The target is a bacteriocin immunity protein from Enterobacterales, or possibly one domain of it. Its binding site is mostly helical, mixing charged and polar side chains with exposed aromatic ones. The binder is a nanobody of 125 residues.

Target sequence: MSREELVNYLEYLINKYVPSEKKEVFSSRLSKDDIPVKDILSDFNELAVDSIEDADGALIRDIYFHFC

Starting binder sequence: QVQLVESGGGSVQAGGSLRLSCAASGTTSNIFEFGWFRQAPGKEREGVAALDLKYGREYYADSVKGRFTVSLDNAKNTVYLQMNSLKPEDTALYYCAAVDKSKKKYMMEENISYWGQGTQVTVSA

The predicted pose of the binder on its target:
């Protein structure tokens, strides 16, 4: 998984599931030289999001197993 | 509650194979995902493989894809990790993990409901 693919996937998840007031907190970390994938996914996990679509859950697990 | 007991660890030479077992007992009907994690000396614990019980979907770390296979025997409530083409960098303590439905629906270390005690795998060059 390339950095460009990773950023695109994380942007997709952030735009779809993260509340508007928190999106910049998530997105700002995508600019770092060493993207803190584990921290981003951990923060995403703490959101009170009750229904993540099955395909998006699979995407999260794929990112997790690649980088965590 | 659920207990997970790993077995099948040991020492092998590079290129060898091992099959790890994780016997699950107790109130296992609420488990929707099993997984394997590993921790090498001086490293953080990392995800190795997972099996989603609802859809049978398998997930693997890139470092093990094509070499490791996760599977489940429902009759025995036992999850397996078949490890082929083993390399010295696979040396680690391997943990069985399970997520019950009271947690988020994806395997991450912080969502694990039950951990096994671990079984050691040592791969010599």
């Amino acid at each position: 998984m390339s950095r460009e693919e990773l950023v695109n996937y994380l942007e997709y998840l952030i735009n779809k599931y993260v509340p508007s007031e928190k999106k910049e907190v998530f997105s700002s970390r995508l600019s770092k030289d060493d993207i803190p994938v584990k921290d981003i996914l951990s923060d995403f996990n703490e959101l009170a999001v009750d229904s993540i679509e099955d395909a998006d859950g699979a995407l999260i697990r794929d990112i997790y197993f690649h980088f965590c | 509650q659920v207990q997970l007991v790993e077995s099948g660890g040991g020492s092998v030479q590079a290129g060898g194979s091992l099959r790890l077992s994780c016997a699950a007992s107790g109130t296992t009907s609420n488990i929707f995902e099993f997984g394997w994690f590993r921790q090498a000396p001086g490293k953080e614990r990392e995800g190795v493989a997972a099996l989603d019980l609802k859809y049978g979907r398998e997930y693997y770390a890139d470092s093990v894809k094509g070499r490791f296979t996760v599977s489940l025997d429902n009759a025995k409530n036992t999850v397996y990790l078949q490890m082929n083409s083993l390399k010295p960098e696979d040396t680690a303590l391997y943990y069985c993990a399970a997520v019950d439905k009271s947690k988020k629906k994806y395997m991450m270390e912080e969502n694990i409901s039950y951990w096994g005690q671990g079984t050691q795998v040592t791969v010599s060059a």

All structures and binding outcomes here come from computation, not measurement. Residues are numbered sequentially along each chain, not by an antibody scheme.

Initially, the binder's CDR2 loop faces target D54, R61, D62 and F65, while CDR3 reaches from target K38 across N45 to Y64. Each variant edits the parent sequence, meaning the best design so far.

## Variant 1: E58→T

Following E58→T in CDR2, the binder is predicted to bind about as strongly as before. Neither side chain holds a steady contact with the target, so the lost charge appears dispensable. The parent sequence stands.

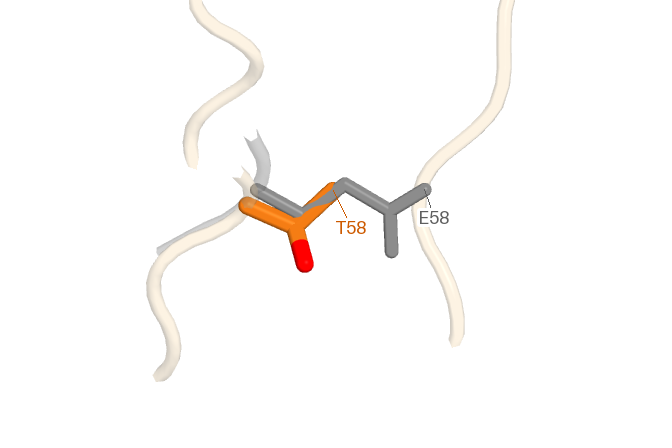
The E58→T edit, with no target residue near enough to draw; close-ups show old side chains in gray, new ones in orange and target residues in blue. Only one of the repeated predictions is pictured each time, with dashes for its possible hydrogen bonds; a bond that most other predictions lack is treated as absent in the text.

## Variant 2: D52→S, Y59→Q, M108→F, E109→D

In predicted binding, D52→S and Y59→Q in CDR2, with M108→F and E109→D in CDR3, are a step backward. In the parent, binder D52 and E109 form salt bridges with target R61 and K38, Y59 lies against target R61, D62 and F65, and M108 against target L41, N45 and Y64. The variant cannot be placed reliably on the target, so the responsible edit is unknown. None is kept.

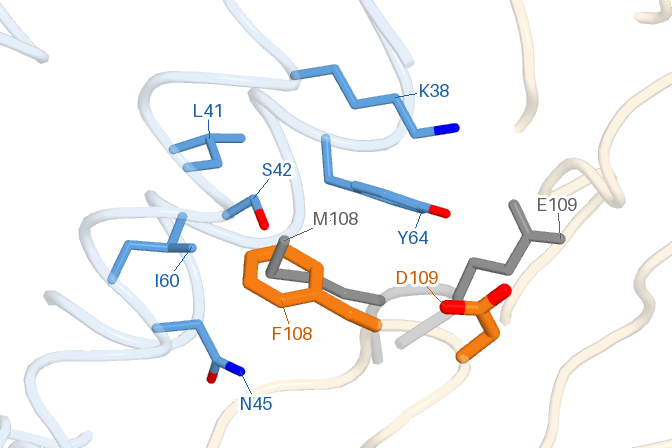
M108→F and E109→D beside target K38, L41, N45 and Y64.

## Variant 3: Y55→L, Y59→W

For Y55→L and Y59→W in CDR2, binding is expected to rise sharply. Leucine gives up tyrosine's hydrogen bond to target D54 but still rests against it. Tryptophan retains contact with target R61, D62 and F65, extends to A58, and hydrogen-bonds to D62 instead of R61. Its broader ring plausibly covers this helix better, although the edits share the credit. Both enter the parent sequence.

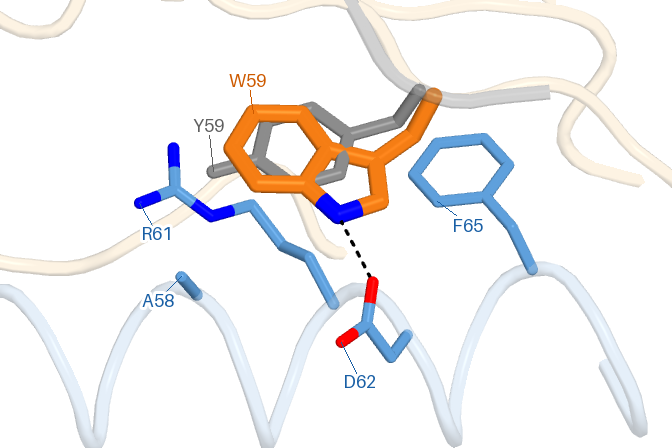
Y59→W with target A58, R61, D62 and F65.

## Variant 4: K54→E, L55→M, W59→R, E110→S

Should the binder carry K54→E, L55→M and W59→R in CDR2 and E110→S in CDR3, its predicted affinity falls steeply. Binder K54 pairs with target D54 in the parent, and glutamate would put like charges together. The tryptophan ring also goes, as does the binder carboxylate that hydrogen-bonds to target S42. With no dependable model of the complex, these causes remain conjecture. The edits are dropped.

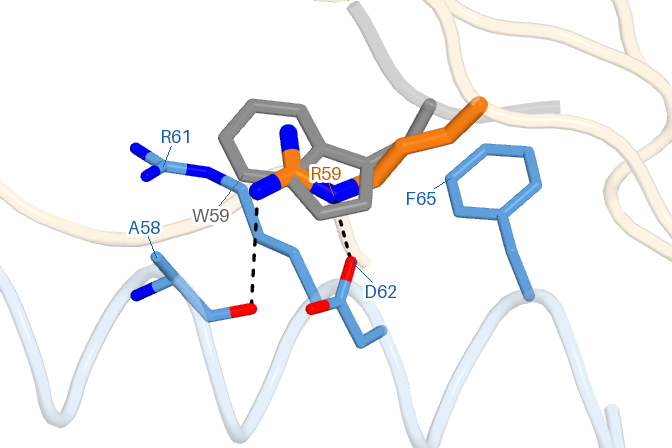
W59→R with target A58, R61, D62 and F65.

## Variant 5: I112→V

The predicted effect of I112→V in CDR3 is to strengthen binding. Neither residue touches the target steadily, though binder W59 gains a hydrogen bond to the backbone of target A58. The smaller side chain may let the loop settle differently, but the contacts do not establish how. V112 is carried forward.

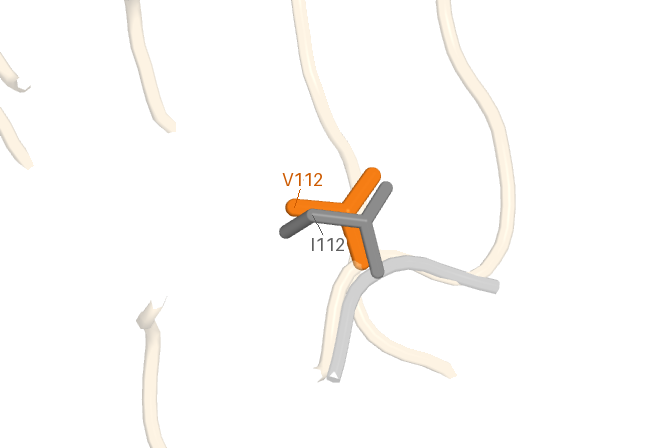
I112→V, with no target residue within drawing range.

## Variant 6: T28→I, N30→S, W59→Y, E110→G

With T28→I and N30→S in CDR1, W59→Y and E110→G, computed binding strength seems far lower than the parent's. The CDR1 positions make no lasting target contact. Tyrosine touches the same residues as tryptophan but lacks its hydrogen bonds to target A58 and D62, and glycine abandons target S42. Either loss could matter, and the variant is set aside.

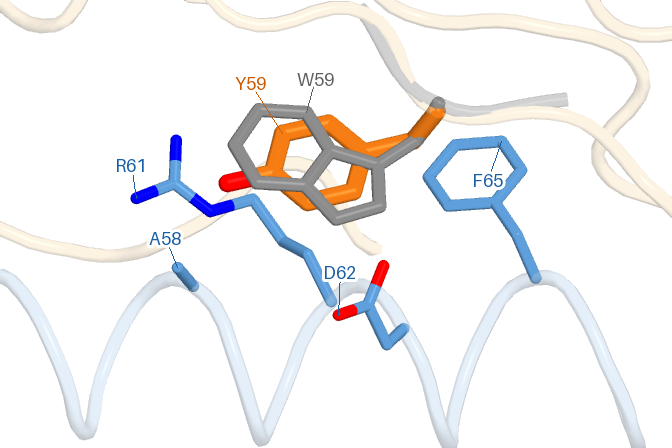
W59→Y against target A58, R61, D62 and F65.

## Variant 7: K104→N, Y106→L, M107→I, M108→A

Following K104→N, Y106→L, M107→I and M108→A in CDR3, the binder is predicted to bind much more weakly. Binder K104 has no steady contact in this parent, but Y106 hydrogen-bonds to target N45 and lies against I52, I60 and R61. Binder M107 covers target F65, and M108 covers target L41, N45 and Y64. Shorter side chains probably leave this surface unfilled, though no reliable binding geometry emerges. The parent is retained.

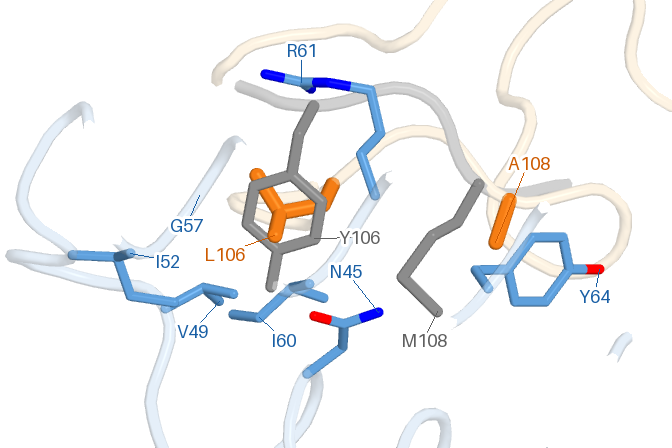
Y106→L and M108→A near target N45, I52, I60, R61 and Y64.

## Variant 8: F34→Y

In modelled binding, F34→Y in CDR1 is neither a real gain nor a loss. Neither ring engages the target steadily, so the added hydroxyl has no evident partner there. F34 stays.

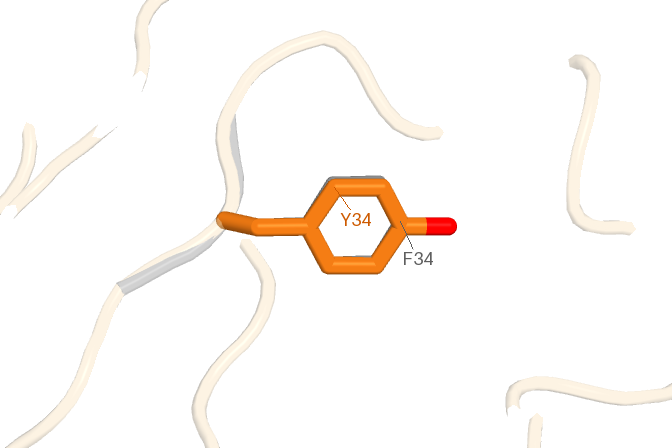
F34→Y, with no target residue close enough to show.

## Variant 9: N111→T

For N111→T in CDR3, binding is expected to fall sharply. Asparagine hydrogen-bonds to target N45, whereas threonine only grazes it. Binder K105 gains a salt bridge to target E46, but binder M107 loses contact with target F65. Threonine is polar too, yet shorter and branched, which suggests that the reach and geometry of the amide matter. N111 is kept.

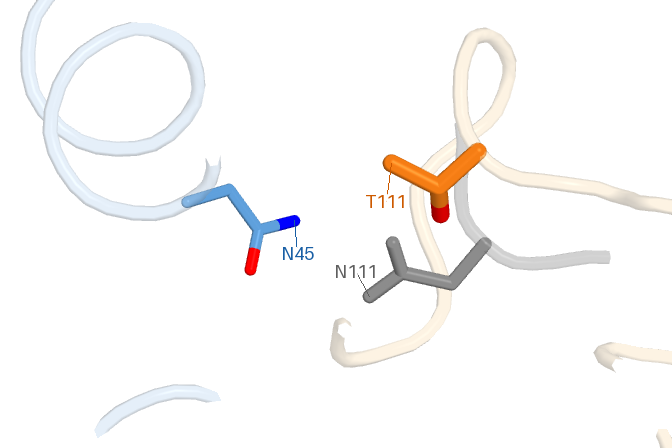
N111→T beside target N45.

## Variant 10: D52→E, W59→Y, M107→F, E109→P

Should the binder carry D52→E, W59→Y, M107→F and E109→P, its predicted affinity drops greatly. Despite keeping the charge, binder E52 loses the salt bridge to target R61. Y59 again lacks tryptophan's hydrogen bonds, and F107 meets target R61 instead of F65. Proline, which has no backbone NH, touches target Y64 without the earlier backbone hydrogen bond. These losses cannot be weighed separately, and none of the edits is adopted.

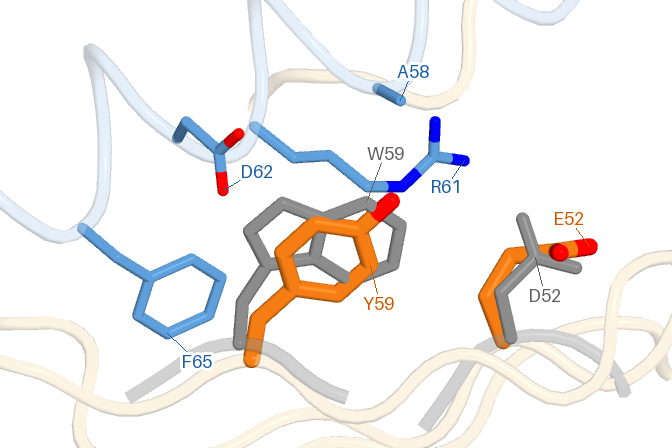
W59→Y and D52→E with target A58, R61, D62 and F65.

## Variant 11: F34→Y, L55→Y, E58→T, E110→G

The computed effect of F34→Y, L55→Y, E58→T and E110→G is to weaken binding greatly. Binder Y55 regains its hydrogen bond to target D54, but G110 leaves target S42, and W59 loses its bond to the target A58 backbone. F34→Y and E58→T were each about neutral alone, so suspicion falls on positions 55 and 110, or on the combination. The parent is unchanged.

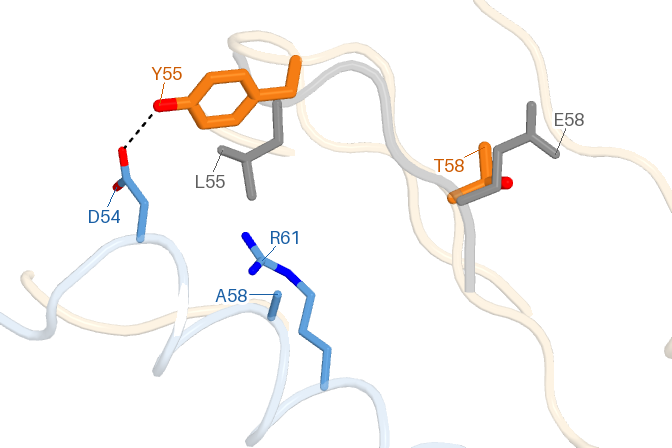
L55→Y and E58→T near target D54, A58 and R61.

## Variant 12: E33→R, R57→N, K104→R, Y106→S

With E33→R in CDR1, R57→N in CDR2, and K104→R and Y106→S in CDR3, predicted binding strength seems far below the parent's. Binder E33 and R57 had formed salt bridges with target R61 and D62. Arginine at 33 would likely repel R61, while serine at 106 removes the ring lying against target I52 and I60. The variant's placement is too uncertain to confirm either explanation, and it is discarded.

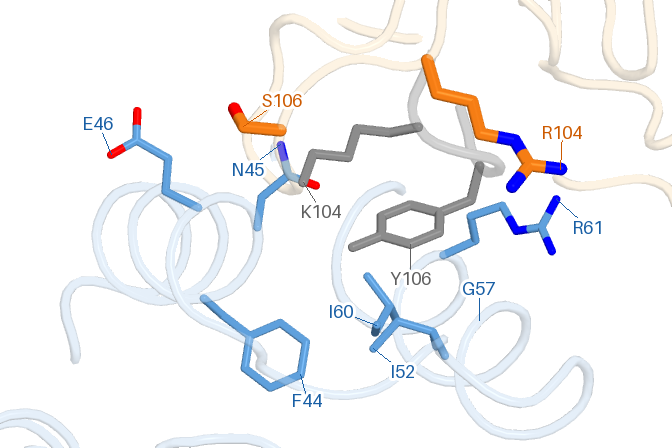
Y106→S and K104→R, laid onto the parent's pose, near target N45, I52, I60 and R61.

## Variant 13: R57→K

Following R57→K, the binder is predicted to bind about as well as before. Arginine's salt bridge with target D62 gives way to faint contact with target A58 and D62. That bridge thus seems to contribute little, at least while the positive charge remains. The parent keeps R57.

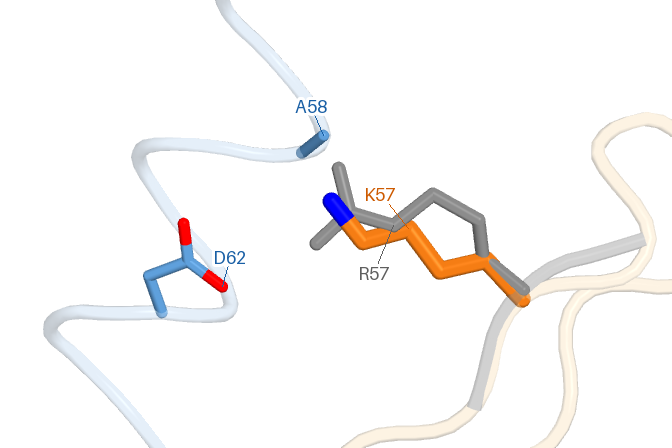
R57→K beside target A58 and D62.

## Variant 14: D52→E, E109→M, E110→Q, N111→D

In predicted binding, D52→E, E109→M, E110→Q and N111→D are a large step backward. These binder positions supply the parent's polar links to target R61, Y64, S42 and N45, respectively. Even similar-looking replacements alter reach or hydrogen bonding: aspartate, for example, cannot donate as asparagine does. No trustworthy arrangement of the complex is found, and the edits are not kept.

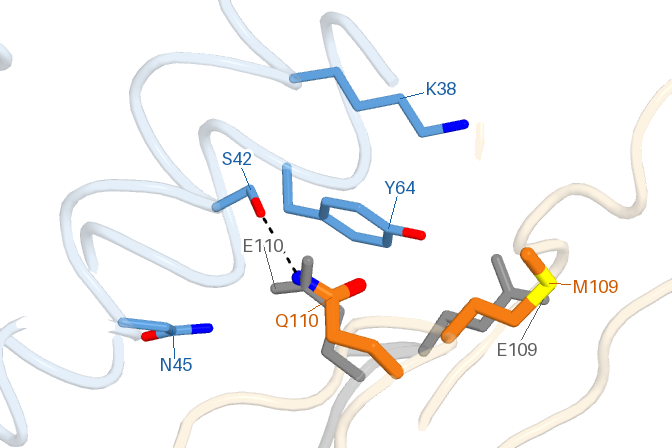
E110→Q and E109→M near target K38, S42, N45 and Y64.

## Variant 15: F32→L, K101→Y, K104→R, S113→A

For F32→L in CDR1 with K101→Y, K104→R and S113→A in CDR3, binding is expected to rise. Only binder position 104 gains steady target contacts among those edited: arginine hydrogen-bonds to the backbone of target N45, A48 and D50. Its guanidinium group can donate to several carbonyls at once, making it a plausible but unproven source of the gain. Binder F37 also meets target Y64. All four edits join the parent sequence.

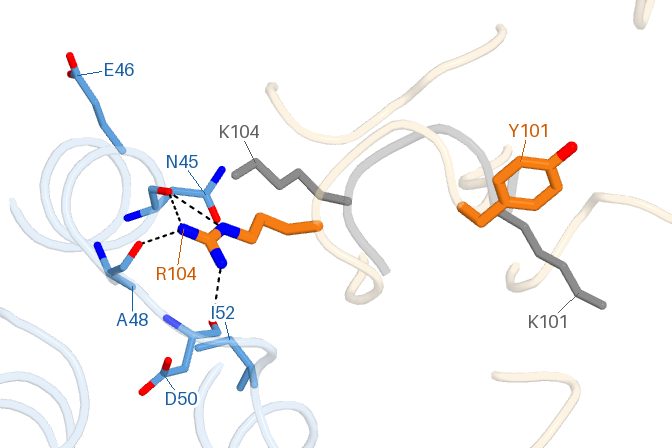
K104→R and K101→Y, with target N45, E46, A48, D50 and I52.

## Variant 16: W59→K

Should the binder carry W59→K, its predicted affinity falls steeply. Lysine forms a salt bridge with target D62 and still touches F65, but leaves A58 and R61. Binder R57 loses its own bridge to target D62, and binder Y106 its contact with target R61. A narrow charged chain apparently cannot replace the broad ring. W59 remains.

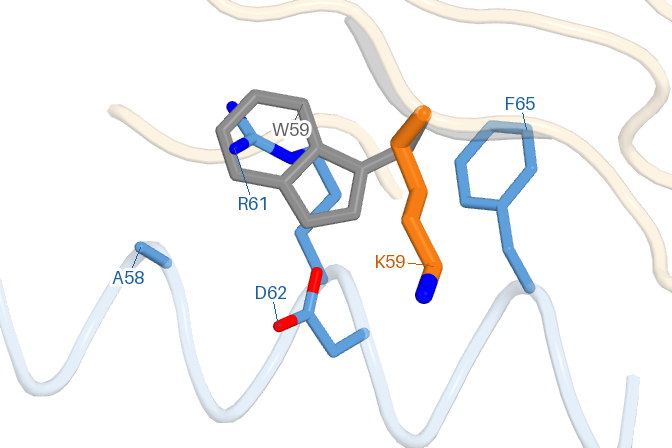
W59→K with target A58, R61, D62 and F65.

## Variant 17: R104→K, E110→F

The predicted effect of R104→K and E110→F is to weaken binding. Lysine holds the backbone of target N45 but no longer reaches A48 or D50. Phenylalanine lies against target L41, S42 and N45 without the hydrogen bond to S42, and binder Y106 loses its bond to target N45. The added nonpolar contact seems not to repay the polar losses. Neither edit is kept.

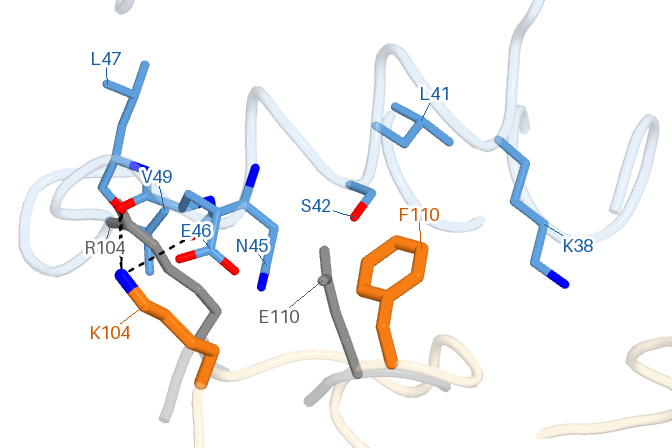
R104→K and E110→F near target L41, S42, N45 and E46.

## What the target wants

The best design is variant 15, which carries F32→L, Y55→L, Y59→W, K101→Y, K104→R, I112→V and S113→A. Its interface is modelled with confidence, and it is predicted to bind far better than the starting design.

Final binder sequence: QVQLVESGGGSVQAGGSLRLSCAASGTTSNILEFGWFRQAPGKEREGVAALDLKLGREWYADSVKGRFTVSLDNAKNTVYLQMNSLKPEDTALYYCAAVDYSKRKYMMEENVAYWGQGTQVTVSA

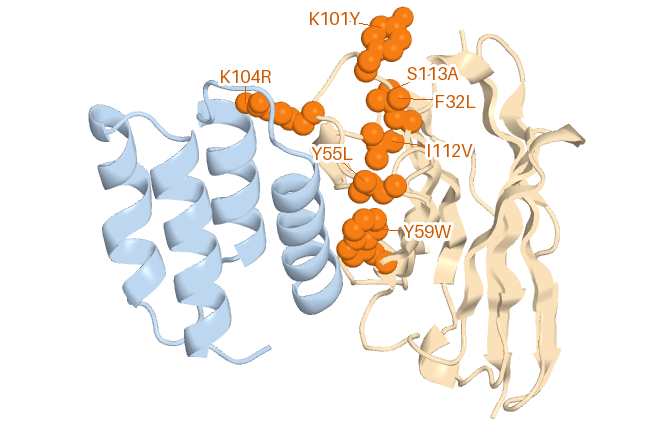
The final complex, with the target in pale blue, the binder in pale orange and side chains that differ from the start as orange spheres.

The predictions most clearly favor tryptophan at binder position 59, spanning target A58, R61, D62 and F65, and asparagine at 111, hydrogen-bonding to target N45. Single edits at either position bring large predicted losses. Valine is also favored over isoleucine at 112, despite making no steady contact.

Evidence from combined edits is less certain. It favors binder R104 against the target backbone from N45 to D50, L55 against target D54, and bulky Y106, M107 and M108 over the target's hydrophobic side chains. It also favors complementary charges, with binder E33 and D52 at target R61, binder K54 at target D54 and binder E109 at target K38, along with E110 as a hydrogen-bond partner for target S42.

The predictions argue against reversing those charges, shrinking the CDR3 side chains that cover the target, or trading tryptophan's ring for a salt bridge. Conservative edits appear tolerated at binder positions 34 and 57, as does threonine at 58, but similar chemistry is no safeguard where a hydrogen bond depends on exact reach.